Substitutions in a minibinder against a Planctomycetaceae FHA domain

The binder covered a surface made mostly of loops, where an exposed tryptophan and a methionine lay among basic side chains. The target was an FHA domain-containing protein from a Planctomycetaceae bacterium, and the binder was a helical design of 94 residues. Every structure and outcome here came from prediction, and none from a laboratory measurement.

Target sequence: MIAKLVPQSREDLPTEFVLEKLPMTLGRCESATICLNDRWVSRLHCEIDLIDGSLIVRDLGSKHGTILNGTHTKQAQLMPGDRLSVGMVTFEVVLTGSAGNANDDSQELRKRHPR

Starting binder sequence: SQRDLNRIIKLDMEIGDTLDREARTGEQRRTIEEISDRQFALGKKAKAFLETGRGRGEIERDAEALARAMLAASPLVAGYVDRVRAAFEALLAN

Predicted starting complex, target first:
């Protein structure tokens, strides 16, 4: 499985961010793993982690919130096709299968939020 | 169009960066934060307008009020503010 965040309609950002060394933080500050030049992104805004094979996003106390499919979320599993908004940046969550573990697409692993 | 909204976002960031560089007091920083919050809220309204065509009058009023607040915070952003006004006019012309 290869997981990616694909920015929507933002030519000033890379075409995709590969989620390979998790956990990764999204934030405005240089110490964030994905540093977003967007004034409405908090310094450390949210974190994406791989927990038991599931991608989990967790808001880190951001000012404007972490928005998943139009809804504020404190913590949630990311699914293929989800729209994640951080500041004024919206990402599409993309999962592509890889050999060995690819069958998860046909049988979604449902994990509750950690804790 | 979405292109016009992207220009507004970029210009709003330039305005915020300019105001941040000039700020010397906590009060000035609080004013900049209020402007930033209003920029975000207005951007969301503009995005909704692109999807629904609704809210033109509210956006026009909010954009002008915000432009005046930004100019009151610093004359150095005047050029950026003029371009933001033009971008909102283009966005709403659809």
């Amino acid at each position: 499985m290869i997981a990616k965040l694909v920015p929507q309609s933002r030519e000033d950002l890379p075409t995709e961010f590969v989620l390979e060394k998790l956990p990764m933080t999204l934030g405005r500050c240089e110490s964030a793993t994905i540093c977003l030049n967007d004034r409405w992104v908090s310094r450390l805004h949210c974190e994406i982690d791989l927990i038991d094979g599931s991608l989990i996003v967790r808001d880190l106390g951001s000012k404007h919130g972490t928005i998943l499919n139009g809804t504020h979320t404190k913590q949630a599993q990311l699914m293929p096709g989800d729209r994640l908004s951080v500041g004024m940046v919206t990402f599409e969550v993309v999962l592509t299968g890889s050999a060995g573990n690819a069958n998860d697409d046909s049988q979604e692993l449902r994990k509750r939020h950690p804790r | 169009s979405q292109r016009d909204l992207n220009r507004i976002i970029k210009l709003d960031m330039e305005i915020g960066d300019t105001l941040d560089r000039e700020a010397r007091t906590g009060e000035q920083r609080r004013t900049i934060e209020e402007i930033s919050d209003r920029q975000f809220a207005l951007g969301k309204k503009a995005k909704a307008f692109l999807e629904t065509g609704r809210g033109r009058g509210e956006i026009e009023r909010d954009a002008e009020a915000l432009a005046r607040a930004m100019l009151a915070a610093s004359p150095l952003v005047a050029g950026y503010v003029d371009r933001v006004r033009a971008a909102f006019e283009a966005l709403l012309a659809n």

The binder's first helix ran past the target's Ser9, Met88, Trp40 and Arg39, while its second met Trp40, Lys63, His64, Gly87 and Met88. Each candidate was built on and compared with the baseline, the best design so far.

The first candidate combined F40V and G43A in the second helix. The binder's Phe40 had rested against the target's Trp40, His64, Gly87 and Met88, and Gly43 had grazed Met88. Predicted engagement was severely impaired. No reliable pose emerged. Valine probably left the ring's space underfilled, although the added methyl at position 43 could also have interfered.

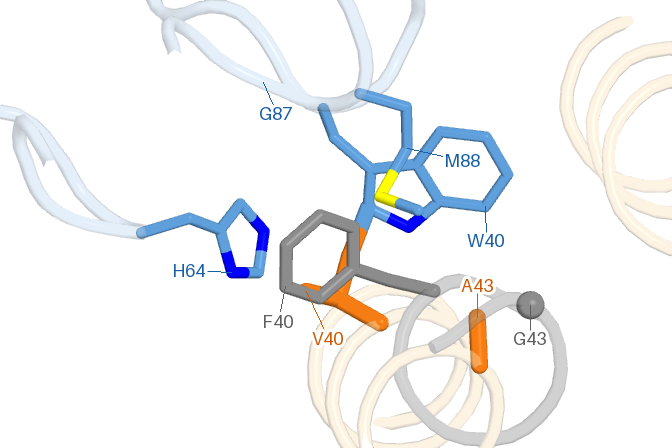
F40V and G43A beside target Trp40, His64, Gly87 and Met88, with old side chains in gray, new ones in orange and target residues in blue. Only one of the repeated predictions is pictured each time, with dashes for its possible hydrogen bonds; some don't hold up in repeat predictions, and the text doesn't count them.

Next came S36Y with F40W, enlarging both Phe40 and the binder's Ser36, which had hydrogen bonded to the target's Trp40. Computationally, this candidate bound far less favorably than the baseline. It could not be placed with confidence. Two bulkier side chains may have crowded the target's tryptophan, but their effects could not be separated.

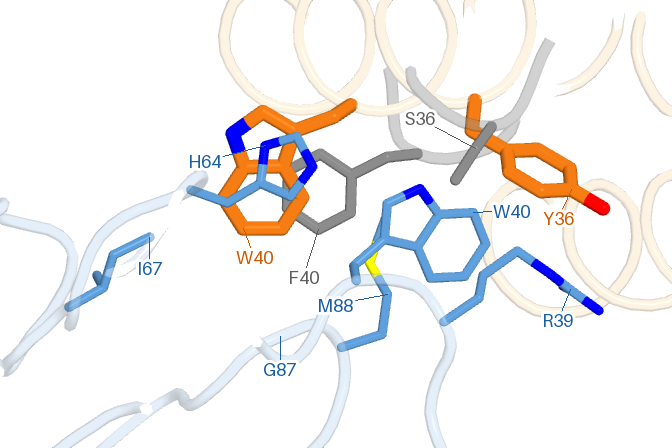
S36Y and F40W near target Arg39, Trp40, His64, Ile67, Gly87 and Met88.

F40V was then tried alone, removing the ring from the target's Trp40, His64, Gly87 and Met88. The predicted verdict was a greatly impaired binder. Again the pose was uncertain, so valine was enough to cause the loss without G43A. It was probably too short to span this patch.

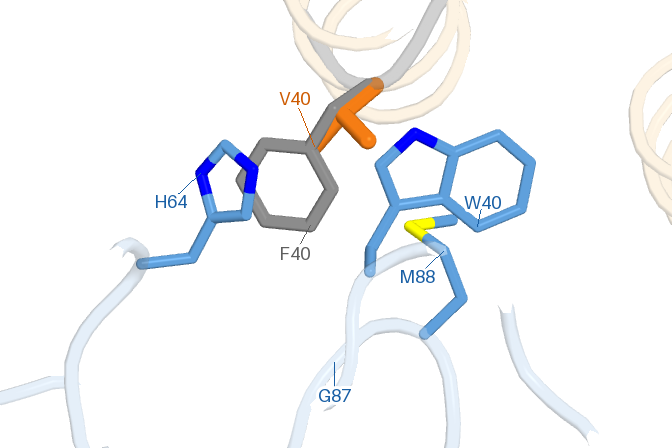
F40V laid onto the earlier design's pose, with target Trp40, His64, Gly87 and Met88.

S36T added a methyl group to the serine that hydrogen bonded to the target's Trp40. Afterward, expected affinity was about level with the baseline. Thr36 kept a backbone hydrogen bond to Trp40, traded the other bond for packing, and hydrogen bonded to the target's Arg39. A small hydroxyl side chain seemed to serve in either form, and the baseline kept serine.

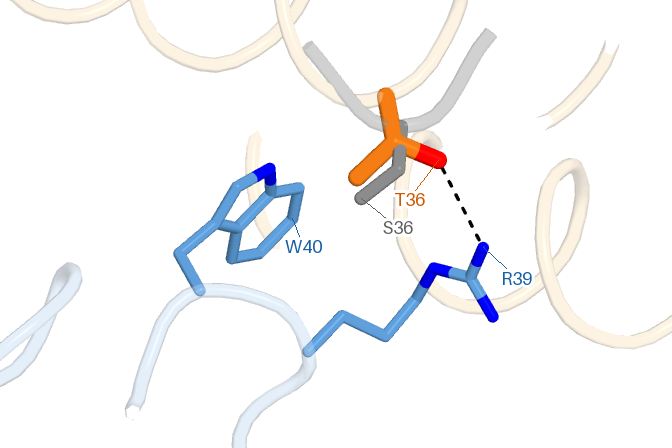
S36T beside target Arg39 and Trp40.

F40I put a branched aliphatic side chain where the ring had met the target's Trp40 and its neighbors. Introducing it sharply decreased predicted affinity. The model found no convincing placement, suggesting that hydrophobicity alone could not replace the reach and flat face of phenylalanine.

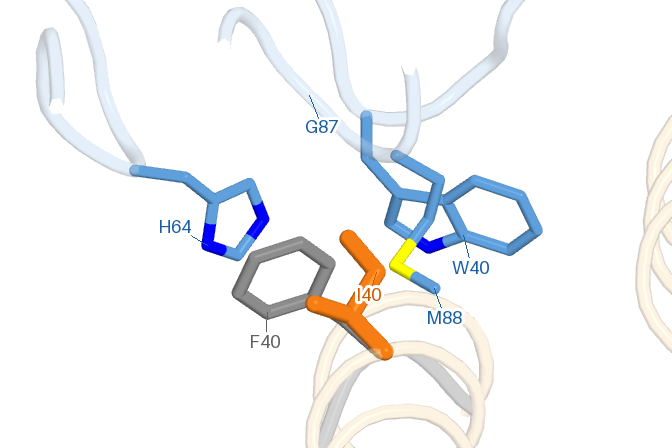
F40I laid onto the earlier design's pose, with target Trp40, His64, Gly87 and Met88.

G16D and E33R altered both helices. The binder's Gly16 had made a backbone hydrogen bond to the target's Arg39, and Glu33 a salt bridge to Lys63. Judged against the baseline, the pair conferred much weaker modelled binding. The pose became unreliable. Arginine facing a lysine was a plausible source of repulsion, though Asp16 may have contributed.

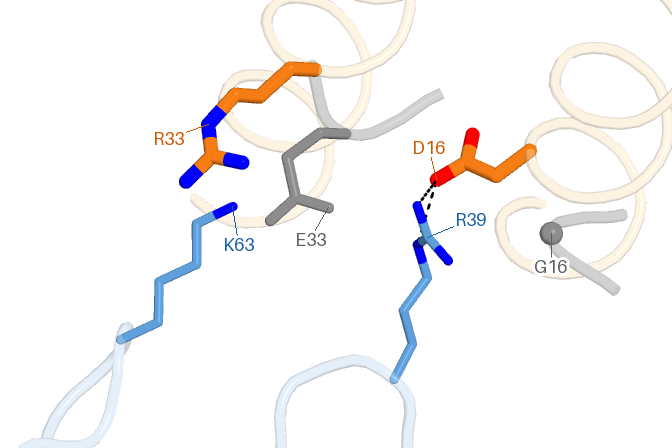
G16D and E33R with target Arg39 and Lys63.

M13Q replaced a first-helix methionine that had lain against the target's Arg39 and Trp40. With this substitution, predicted engagement was enhanced. Gln13 stayed against Arg39 and hydrogen bonded to its backbone, while the Trp40 contact dropped away. An amide of similar length apparently satisfied an exposed loop backbone as methionine could not. This candidate became the baseline.

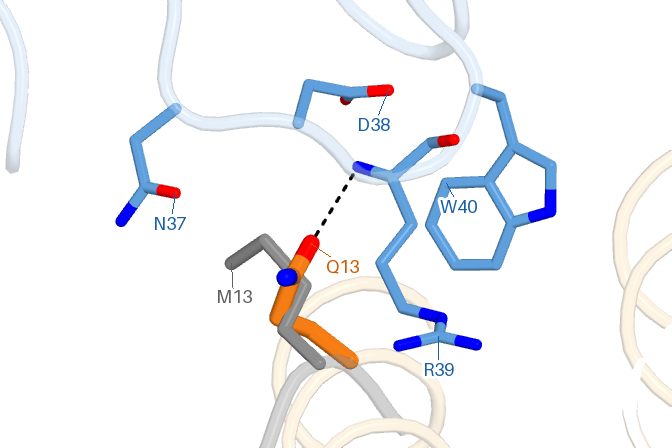
M13Q near target Asn37, Asp38, Arg39 and Trp40.

S36Y and D37Y replaced the serine bonded to the target's Trp40 and the aspartate paired with its Lys63. In the computation, binding compared very unfavorably with the baseline. No dependable complex was obtained. Tyr36 had now appeared in two such candidates, hinting at limited room there, but losing the salt bridge could also have mattered.

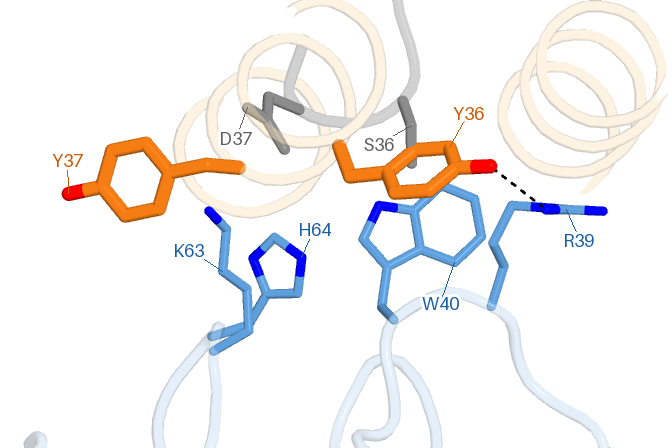
S36Y and D37Y near target Arg39, Trp40, Lys63 and His64.

G16D returned with E51Y. The binder's Gly16 had bonded to the target's Arg39 through its backbone, whereas Glu51 had no persistent partner. The verdict from the prediction was a much poorer binder. Asp16 lay against Arg39 and formed a salt bridge with it, Gln13 lost its packing there, and Tyr51 brushed the target's Arg83. Asp16 may have drawn the arginine out of a better arrangement; the new ion pair, at least, did not guarantee a gain.

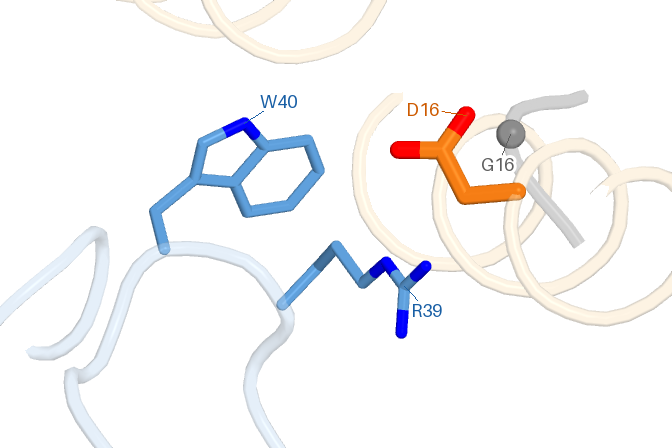
G16D beside target Arg39 and Trp40.

D37H and E51H exchanged two binder acids for histidines. Only Asp37 had a steady partner, the target's Lys63. After these substitutions, the binder showed a loss in predicted affinity. His37 merely skimmed the target's His64, and His51 made no lasting contact. The missing salt bridge was the likeliest cause, though it was not isolated.

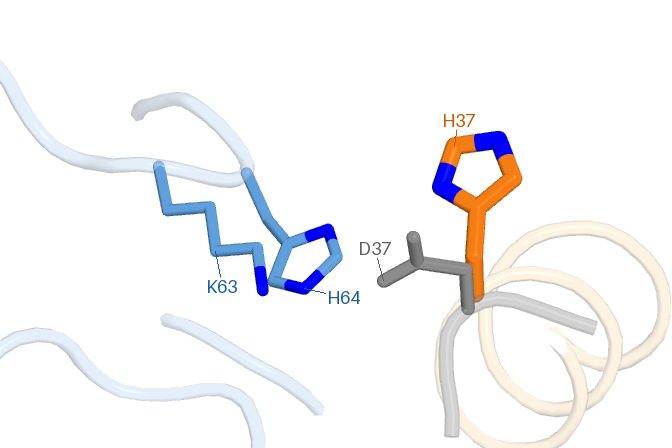
D37H with target Lys63 and His64.

G16L and V81A changed the glycine bonded to the target's Arg39 and a fourth-helix valine with no regular target contact. Introducing them left computed affinity essentially unchanged. Leu16 lost the backbone bond but settled against Arg39 and Trp40, and Gln13 also reached Trp40, while Ala81 stayed out of the interface. Position 16 evidently had room for a side chain, with packing perhaps offsetting the lost bond. Neither substitution was kept.

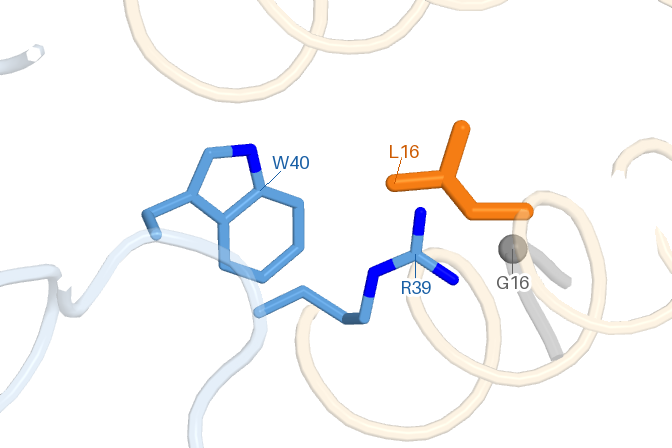
G16L beside target Arg39 and Trp40.

I9D and E33A replaced the binder's Ile9, which had leaned on the target's Met88, and Glu33, a partner of Lys63. Relative to the baseline, they conferred greatly diminished predicted binding. The model could not settle on a pose. Placing a charge against methionine and deleting a salt bridge were both plausible costs.

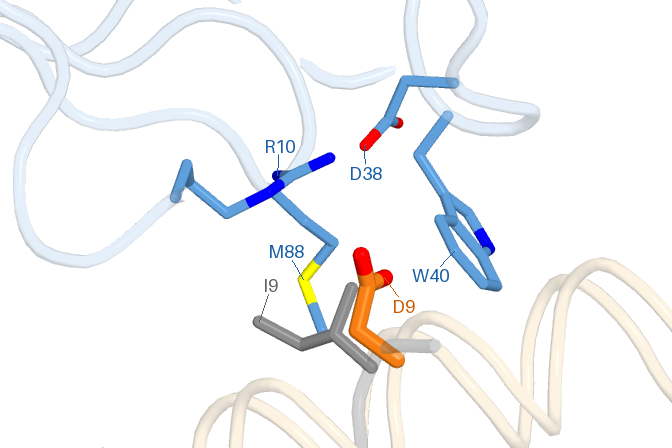
I9D near target Arg10, Asp38, Trp40 and Met88.

Q2N and Q13D shortened two binder glutamines. Gln2 had lightly touched the target's Ser9, and Gln13 had held the backbone of Arg39. Engagement was predicted to be impaired. Asn2 behaved much as before, while Asp13 remained against Arg39 without the hydrogen bond. That pointed toward position 13, where aspartate lacked both glutamine's reach and its hydrogen bond donor.

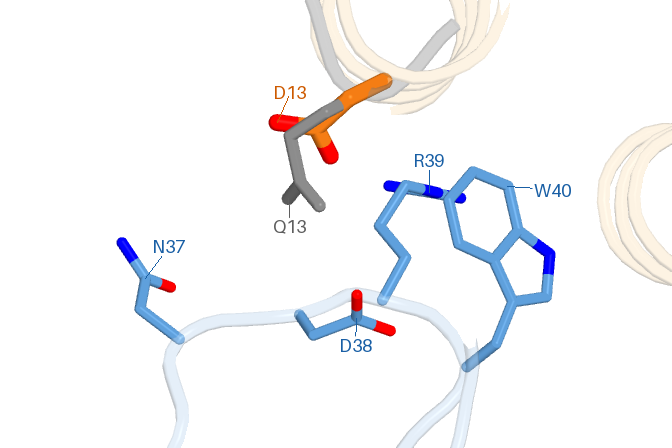
Q13D near target Asn37, Asp38, Arg39 and Trp40.

G16E and D20K changed two partners of the target's Arg39: the binder's Gly16, with its backbone bond, and Asp20, with its salt bridge. Computationally, the candidate bound much worse than the baseline. Its position on the target was unresolved. Lys20 probably repelled the arginine, and an acid at position 16 offered no rescue and may have added harm.

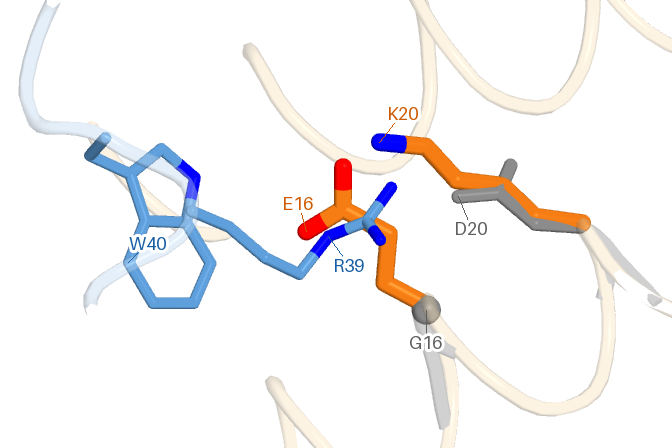
G16E and D20K laid onto the earlier design's pose, with target Arg39 and Trp40.

F40L placed leucine at the site bordered by the target's Trp40, His64, Gly87 and Met88. The modelled verdict was a severely weakened binder. Unlike valine and isoleucine, Leu40 gave a defined pose, touching Trp40, His64 and Met88 but no longer Gly87. It seemed to mimic the ring only partly, without filling the same space.

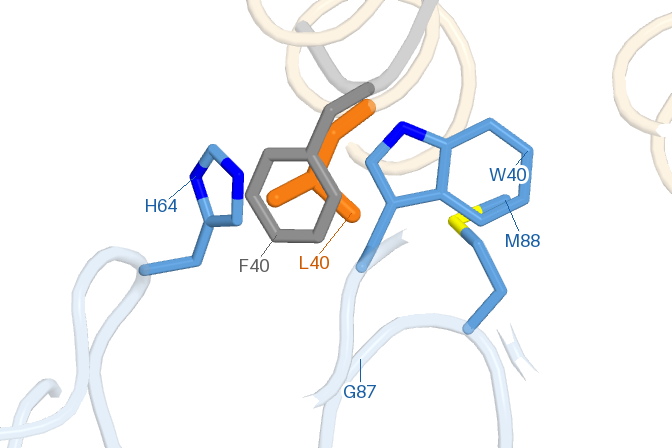
F40L with target Trp40, His64, Gly87 and Met88.

D12E and E33Q lengthened the binder's Asp12, which had rested on the target's Trp40, and neutralized the glutamate paired with Lys63. They were followed by a large loss in expected affinity. Both new residues made only glancing contact with those partners. Chain length at position 12, charge at position 33, or both may have mattered, conservative as the substitutions looked.

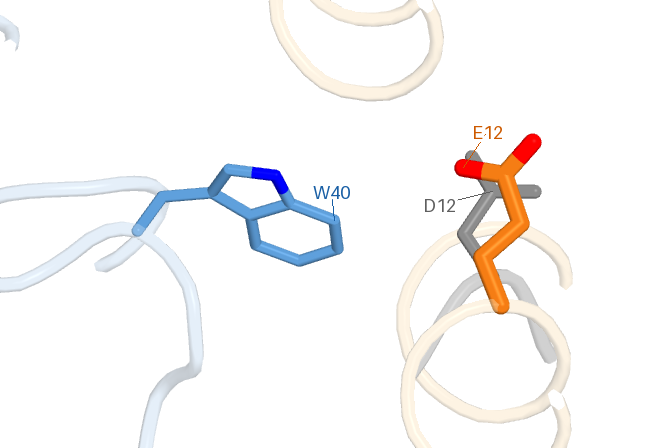
D12E beside target Trp40.

D17L and K44Q each removed a binder charge. Asp17 had formed a salt bridge with the target's Arg39, and Lys44 had brushed Ile67 and His72. Introducing the pair increased predicted affinity. Leu17 only grazed Arg39, and Gln44 lay lightly against Ile67, Gly87 and Met88. Gln13 gained packing on Trp40, while Gly16 lost its backbone bond. A neutral residue may have suited the largely nonpolar patch by position 44, but the contacts did not clearly explain the gain or assign it to either substitution. Both were carried into the new baseline.

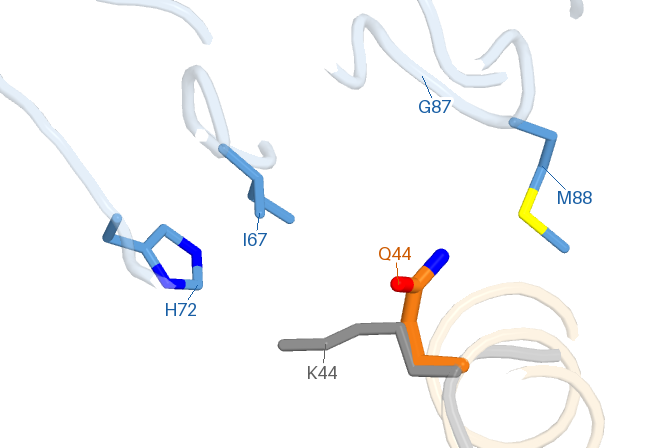
K44Q near target Ile67, His72, Gly87 and Met88.

D20H and Q44K replaced the binder aspartate paired with the target's Arg39 and restored lysine where glutamine had skimmed Ile67, Gly87 and Met88. Judged against the new baseline, they conferred far weaker computed binding. No trustworthy pose remained. Earlier baselines had accommodated Lys44, so suspicion fell on His20, which, with Asp17 already gone, left Arg39 without a salt bridge.

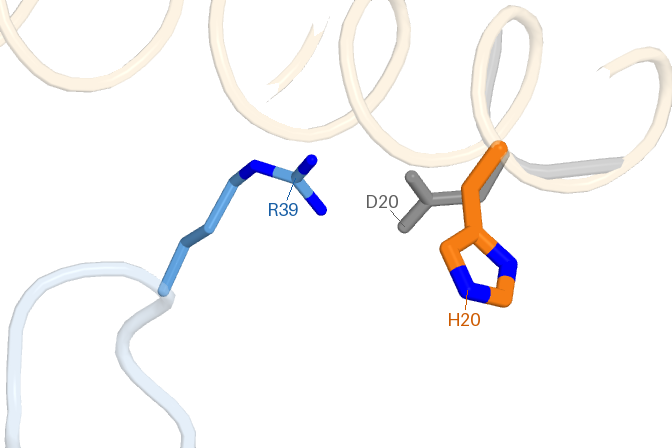
D20H laid onto the earlier design's pose, with target Arg39.

G16L was paired with F40D. The binder's Gly16 now only brushed the target's Arg39, while Phe40 still sat against Trp40, His64, Gly87 and Met88. Predicted engagement was drastically impaired. The binder could not be positioned reliably. Because Leu16 had been tolerated in an earlier background, the likelier cause was a short, charged side chain in the aromatic ring's place.

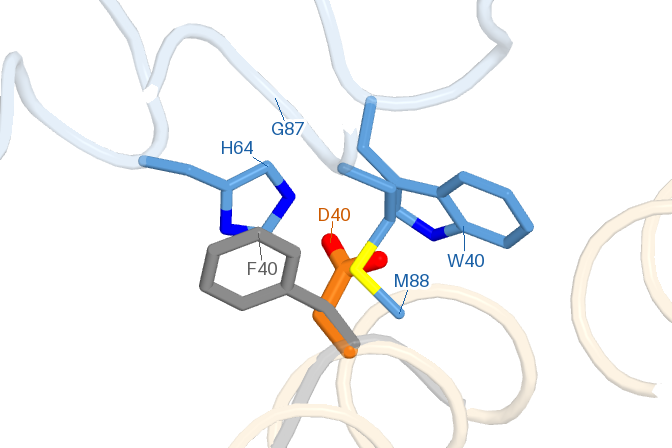
F40D laid onto the earlier design's pose, with target Trp40, His64, Gly87 and Met88.

The best design overall carried M13Q, D17L and K44Q, and was predicted to bind far better than the start. Its interface was modelled with confidence and included a hydrogen bond from the binder's Lys47 to the target's Thr90.

Final binder sequence: SQRDLNRIIKLDQEIGLTLDREARTGEQRRTIEEISDRQFALGQKAKAFLETGRGRGEIERDAEALARAMLAASPLVAGYVDRVRAAFEALLAN

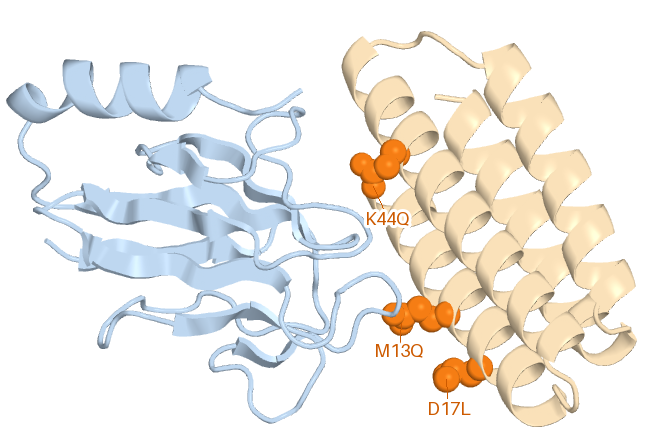
The final complex, with the target in pale blue, the binder in pale orange and side chains that differ from the start as orange spheres.

Above all, the predictions favored phenylalanine at binder position 40, against the target's Trp40, His64, Gly87 and Met88; valine, isoleucine and leucine each fell far short. They also favored glutamine at 13, reaching the backbone of the target's Arg39, and a small hydroxyl side chain at 36 beside Trp40. Evidence from paired substitutions supported keeping the binder's Asp20 opposite Arg39, Glu33 and Asp37 opposite Lys63, Ile9 against Met88 and Asp12 against Trp40. Leu17 and Gln44 were favored together, so not every salt bridge was needed. The features to avoid, each seen only alongside another substitution, were positive charges facing the target's Arg39 or Lys63, acids at binder positions 9, 13, 16 or 40, and tyrosine at 36.